Design review of an antibody Fv against a Eubacteriales helix-turn-helix domain protein

The starting design was an antibody Fv that sat across a mostly helical face of a helix-turn-helix domain protein from Eubacteriales. VH covered a hydrophobic patch, and VL met its edge.

Target sequence: MNELFMGLAWNKKLEILRTIKGWSQIEAAEQCQTNQKAYWNWEKGKVCPRRDSQKVIAAAFGVDIKEIFGNEYKSA

Starting design: VH: QVQLQESGPGLVKPSQTLSLTCSFSGFSLSTFGNIVGWIRQPSGKGLEWLAHIDWDGGELYNPSLKSRLTISKDTSKNQVSLKITSVTAADTAVYFCAHFDVVIIGYGYWGQGTLVTVSS VL: DIQMTQSTSSLSASVGDRVTITCRASQSVFDFLNWYQQKPGKAVKLLIYYASNLFSGVPSRFSGSGSGTDYTLTISSLQQEDFATYFCQQAKYSPSTFGQGTKLEIK

Structure prediction before any mutation:
Amino acid sequence: MNELFMGLAWNKKLEILRTIKGWSQIEAAEQCQTNQKAYWNWEKGKVCPRRDSQKVIAAAFGVDIKEIFGNEYKSA
Amino acid sequence: QVQLQESGPGLVKPSQTLSLTCSFSGFSLSTFGNIVGWIRQPSGKGLEWLAHIDWDGGELYNPSLKSRLTISKDTSKNQVSLKITSVTAADTAVYFCAHFDVVIIGYGYWGQGTLVTVSS
Amino acid sequence: DIQMTQSTSSLSASVGDRVTITCRASQSVFDFLNWYQQKPGKAVKLLIYYASNLFSGVPSRFSGSGSGTDYTLTISSLQQEDFATYFCQQAKYSPSTFGQGTKLEIK
């Protein structure tokens, strides 16, 4: 069984979670302790967040880091 | 299996507060990806999304009604409540609660609905 | 708010017919488009999620297609139990909004 959300790229998951929270990109940046340009670059998939940013993002959305970034971002 | 059931007063007088309860089973509203939303349908009309509450306690309201709506959850009792203040005849509708699942990005399971009539 | 328009409010068809129901969004919803079935006195059923995915337990005669602003629900061979009202819903923008519905009447 293919579950849609779990098969999406991490940046698409950010967009979906932000929509569920009802946040603008500015509000999401604030919740993720970053600026709007950096958050926009993440959501567009232009820049992958570093591990420290991934932890903040997961906390902002109230999820485990693996729910967004999976296991491919836990090493290094 | 996911099941939801609405309960409400049936009849409410104008200017009073309408209180609704959604009781559910088959999921926990403390587990990532689970959301409960409220949707209403006036007789012979379309569906109107009202509010939802998510696994992290985040609340989201339809802006057109936000000043009158309050959603809350009791995760230990598997219940979600919706209050609508200062009701009028325009609030007469069938009220549904439904489970939104982040995994499918949709309302997969709905209650049967409960009719609320606002009348003097 | 994103307006969801179902251009046909009522549609008549016979058992065995291929039926299409259309839904147009006032701006792109990027496939965050769901289809629901409503019968009087019954819980609403999800049919199709994310434009084209068949929900668990839904018969394979139901399918969804489209992108951007234009989406279609198709019933490939209409059955007696398919008499119902069908709604689209966008789940991309807040508030989530529904089409006004298309009532399918079986001749």

The structures were computed, and every outcome is a prediction from a modeled interface, with nothing measured. Numbering is sequential along each chain.

VH F32, I35, W55, V102 and I105 lay against the patch formed by target L4, F5, I16, L17, I20 and V63, while the backbone of VH V103 hydrogen-bonded to that of target L4 and F5. VL Y49 and Y50 met target L4, and VL F32 met target I16. Salt bridges joined VH D54 and D56 to target K21, and VL K92 to target E15.

In round 1, VH V102I improved predicted binding. This CDR-H3 position rested against target F5 and I20 both before and after the replacement. Isoleucine keeps valine's branched shape and adds a carbon, so it probably filled the same hydrophobic space more completely. The variant became the parent sequence.

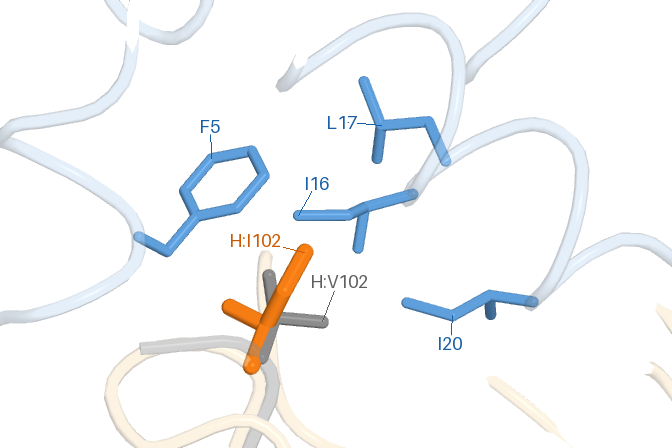
VH V102I beside target F5, I16, L17 and I20, with the old side chain gray, the new one orange and target residues blue. Each close-up shows one of several predicted models, with close polar atoms joined by dashes; the discussion ignores those that don't recur across predictions.

Round 2 tried VH F32Y, which ranked lower than the parent sequence. In CDR-H1, phenylalanine had reached target F5, M6, L17, V63 and E67, whereas tyrosine kept only V63 and E67. A hydroxyl is costly to bury without a partner, and it may have turned the ring away from the hydrophobic patch. Phenylalanine stayed.

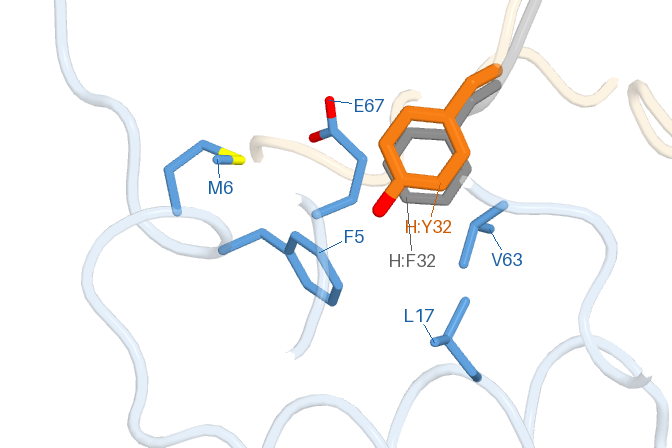
VH F32Y with target F5, M6, L17, V63 and E67.

Round 3 combined VH L60V with VH V103A, and computed binding went up. VH V60 in CDR-H2 still touched target K21 and G22, while VH A103 kept the contact with target E3 and the backbone bonds to target L4 and F5. The unchanged contacts did not explain the gain or show which replacement supplied it. Both were carried forward.

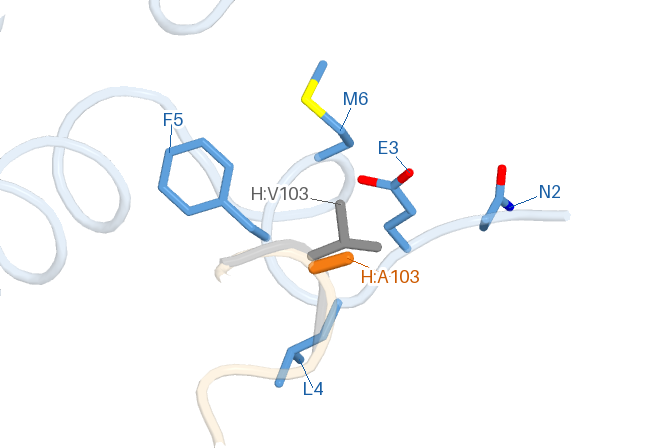
VH V103A with target N2, E3, L4, F5 and M6.

With VL F32Y in round 4, predicted binding was essentially unchanged. Either ring at this CDR-L1 position lay against target I16, suggesting that the hydroxyl had room but nothing useful to do. The parent sequence kept phenylalanine.

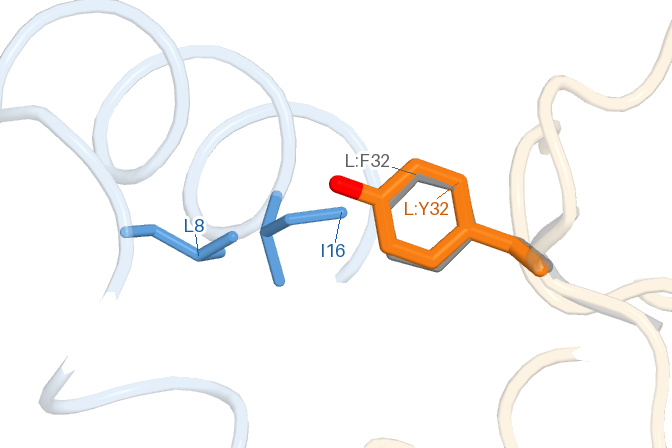
VL F32Y near target L8 and I16.

Round 5 paired VH F32Y with VH A103I and ranked lower. Tyrosine again lost target F5 and L17. Isoleucine preserved the backbone bonds and reached target N2, and VH I105 gained contact with target F5. Given round 2, the tyrosine could account for the decline, leaving the isoleucine's own effect uncertain. Neither was kept.

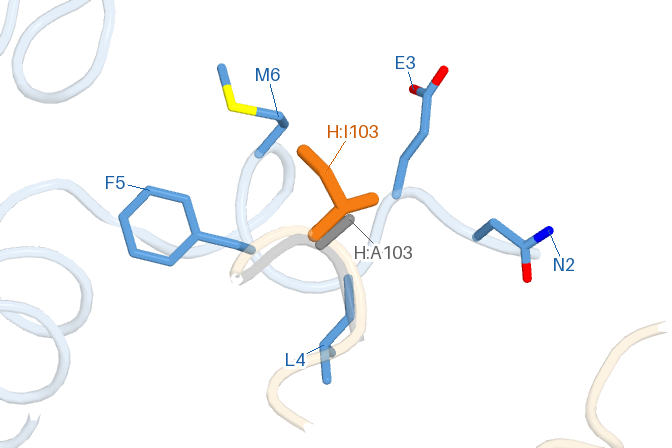
VH A103I with target N2, E3, L4, F5 and M6.

In round 6, VH I102A and VH I104G sharply reduced predicted binding. Alanine gave up the close fit against target F5 and I20, and glycine removed a side chain that had only grazed target L4. Between them, VH A103 lost its backbone bonds, and VH I105 also left target L4. New contacts near the target's N-terminus did not compensate. Less bulk and more flexibility probably unsettled CDR-H3, and the pair was dropped.

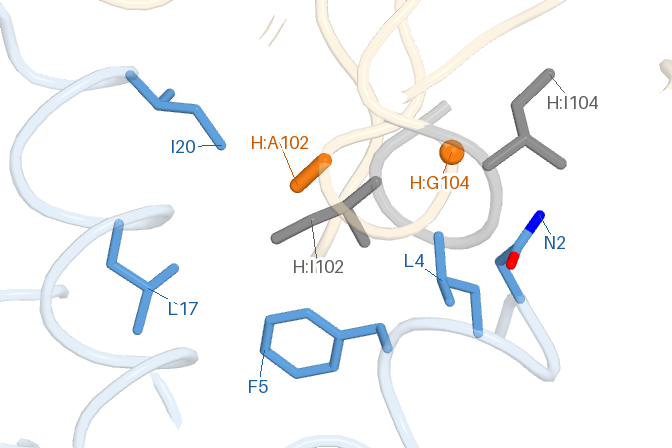
VH I102A and I104G with target N2, L4, F5, L17 and I20.

Round 7 introduced VL F30D and VL K92R, which together ranked higher. In CDR-L1, a phenylalanine with no steady partner became an aspartate bridging to target K12. In CDR-L3, arginine kept the salt bridge to target E15 and the backbone hydrogen bond to target T19, and also lay along E15. VL F32 gained contact with target L8.

These gains apparently outweighed the like charges brought together, with VL D30 near target E15 and VL R92 near target K12 and R18. Both replacements entered the parent sequence, their separate contributions unknown.

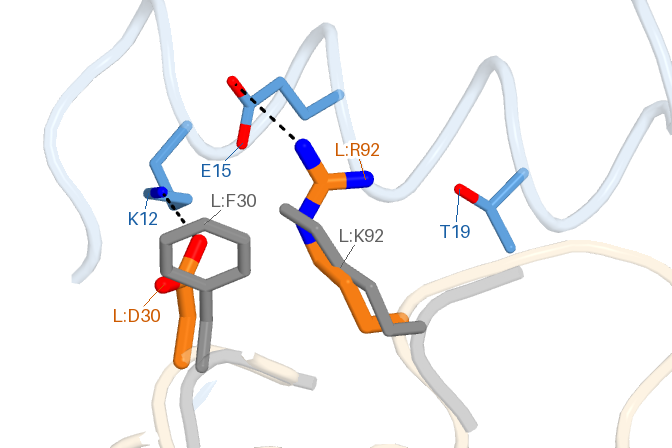
VL K92R and F30D with target K12, E15 and T19.

Computed binding went down with VL Y49K and VL R92E in round 8. The framework tyrosine had hydrogen-bonded to target N2 and covered target L4, while lysine only brushed N2. Glutamate formed a salt bridge with target K12 but faced target E15 with a like charge. Either the lost aromatic contact or the charge reversal could have been responsible, and both replacements were set aside.

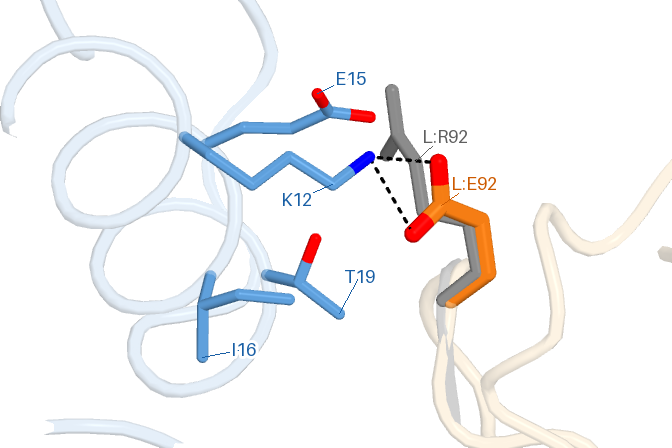
VL R92E with target K12, E15, I16 and T19.

VH I102M, in round 9, left predicted binding about where it was. Methionine maintained contact with target F5 and I20, although neighboring VH A103 lost its backbone bond to target F5. The site seemed to accept a flexible hydrophobic side chain of similar size, but isoleucine was retained.

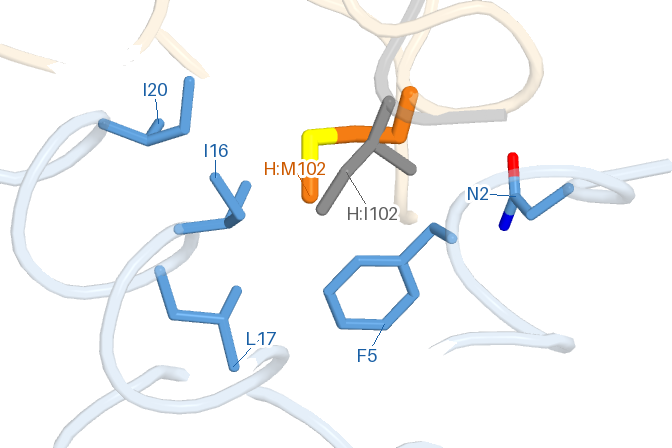
VH I102M among target N2, F5, I16, L17 and I20.

Round 10 brought VH D56T and VL F55Y, and ranked level with the parent sequence. Threonine exchanged the salt bridge to target K21 for a hydrogen bond and added contact with target G62, plausibly an even trade. VL F55 had scarcely reached target N2, and tyrosine found no lasting partner. Neither was adopted.

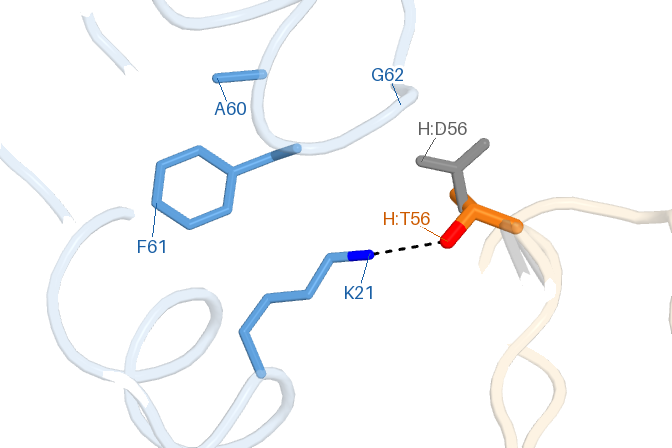
VH D56T with target K21, A60, F61 and G62.

In round 11, VH F32I and VH V60T produced no clear change in computed binding. Isoleucine retained only target V63 from the ring's broad footprint, and VH W55 lost target I20. Threonine, however, added hydrogen bonds to the backbone of target I20 and K21. These may have offset the lost hydrophobic contact, so neither replacement was shown to be neutral alone. The parent sequence stood.

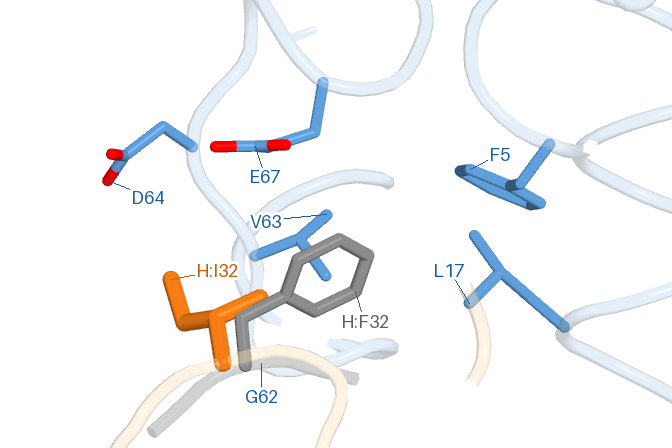
VH F32I with target F5, L17, G62, V63, D64 and E67.

Predicted binding was unchanged by VH A103T in round 12. The backbone bonds to target L4 and F5 persisted, and threonine added a hydrogen bond to the backbone of target N2. Such a bond may do little more than replace one to water. Alanine remained.

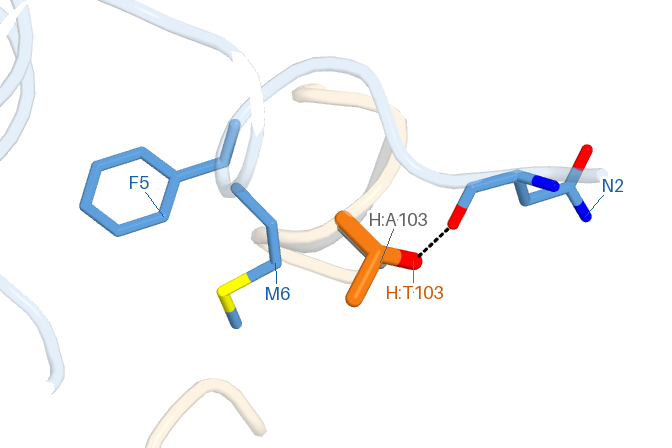
VH A103T beside target N2, F5 and M6.

Round 13 tested VH A103S, which also ranked alongside the parent sequence and was not kept. Serine touched target E3 and preserved the same backbone pairing. Together with the threonine result, this suggested that the position worked mainly through its main chain.

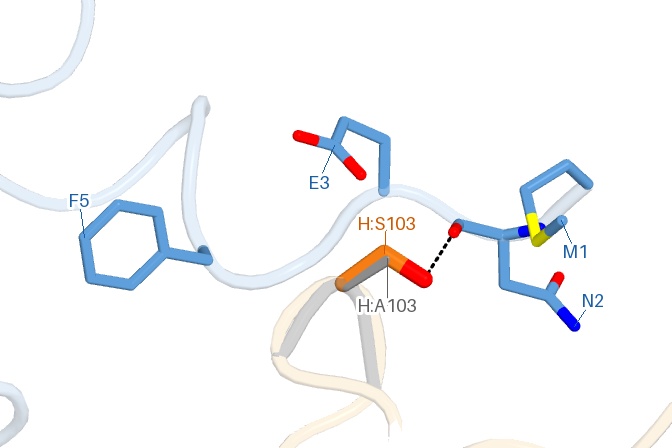
VH A103S beside target M1, N2, E3 and F5.

The round 14 pair, VH D54N and VH I105L, was expected to reduce affinity greatly. Neutral asparagine traded the salt bridge with target K21 for a hydrogen bond to the backbone of target I20. Leucine held target L4 and I16 but lost F5. VH A103 also lost its bond to target F5, and VL F32 left target L8. Both charge and side-chain branching may have mattered, but their effects could not be separated. The pair was discarded.

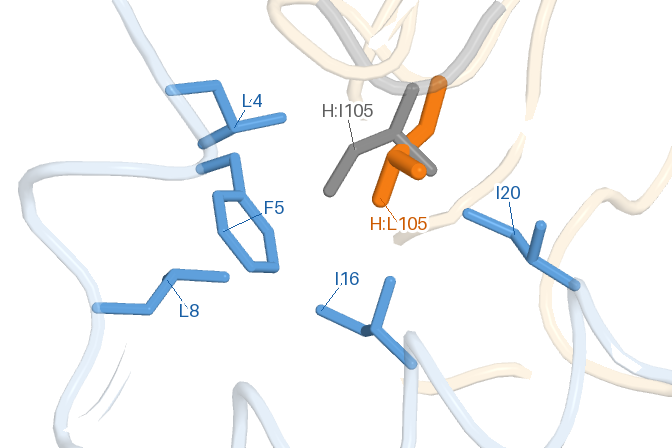
VH I105L with target L4, F5, L8, I16 and I20.

With VH V60L and VL Y50D in round 15, computed binding fell steeply. Leucine made the same contacts as valine, but aspartate in CDR-L2 abandoned target L4. VH I105 lost that residue too, and the VH A103 backbone bonds disappeared, although VH I102 gained target I16 and L17. The tyrosine may have helped hold the target's N-terminal segment against CDR-H3. A cost from leucine, which reversed part of round 3, also remained possible. Neither replacement went forward.

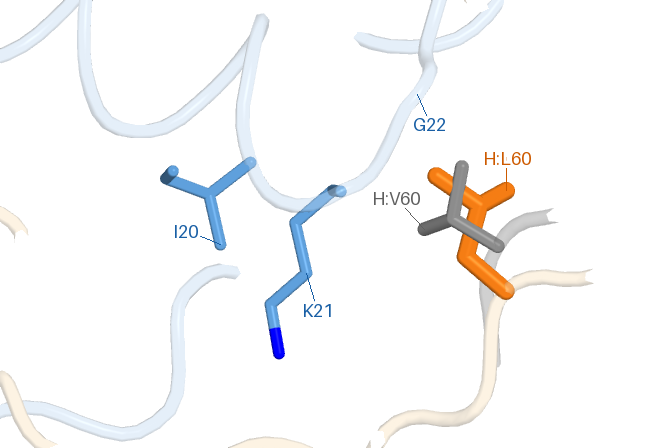
VH V60L near target I20, K21 and G22.

Round 16 combined VH W55F and VH I104H and ranked far lower. Tryptophan had spanned target L17, I20 and V63 and hydrogen-bonded to the backbone of target G62. Phenylalanine, smaller and lacking the ring NH, kept only target V63. Histidine touched target M1 instead of N2, and VL D30 lost its salt bridge to target K12. Losing tryptophan was a plausible cause, though it was not tested alone. The parent sequence was retained.

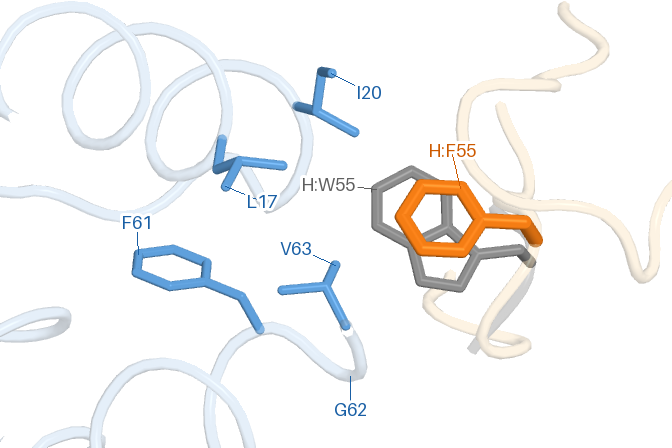
VH W55F with target L17, I20, F61, G62 and V63.

In round 17, VH I104G and VL S94A reduced predicted binding. Glycine lost contact with target N2, and alanine lost the serine's faint contacts with target T19 and G22. Neither was kept. The decline was smaller than in round 6, which shared the glycine. This hinted that VH I102A had added to that earlier loss, although the backgrounds differed.

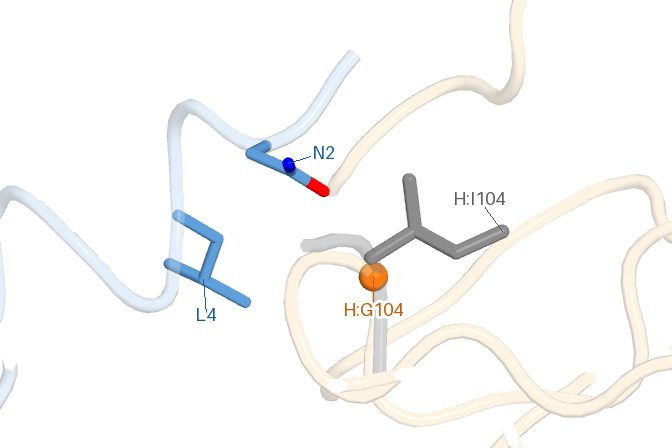
VH I104G near target N2 and L4.

The best design overall came from round 7 and carried VH L60V, V102I and V103A with VL F30D and K92R. It ranked far higher than the start, and its interface was predicted with confidence.

Final design: VH: QVQLQESGPGLVKPSQTLSLTCSFSGFSLSTFGNIVGWIRQPSGKGLEWLAHIDWDGGEVYNPSLKSRLTISKDTSKNQVSLKITSVTAADTAVYFCAHFDIAIIGYGYWGQGTLVTVSS VL: DIQMTQSTSSLSASVGDRVTITCRASQSVDDFLNWYQQKPGKAVKLLIYYASNLFSGVPSRFSGSGSGTDYTLTISSLQQEDFATYFCQQARYSPSTFGQGTKLEIK

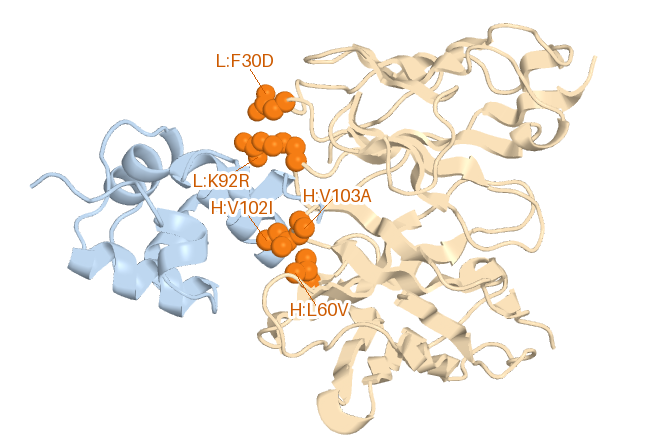
The whole final complex, with the target pale blue, the binder pale orange and side chains that differ from the start as orange spheres.

For this target, the predictions favored broad hydrophobic cover of its L4, F5, I16, L17, I20 and V63. That came from phenylalanine at VH 32, tryptophan at VH 55, isoleucine or methionine at VH 102 and isoleucine at VH 105, supported by aromatic rings at VL 32, 49 and 50. They also favored backbone pairing between VH 103 and target L4 and F5, where alanine, serine and threonine served about equally. Around the patch, the preferred design placed VH D54 and V60 by target K21, VL D30 by target K12 and VL R92 by target E15.

The clearest replacement to avoid was tyrosine at VH 32. On the less certain evidence of paired replacements, the predictions also disfavored alanine at VH 102, glycine or histidine at VH 104, leucine at VH 105, a smaller ring at VH 55, charged residues at VL 49 or 50, and removing the charge at VH 54 or reversing it at VL 92.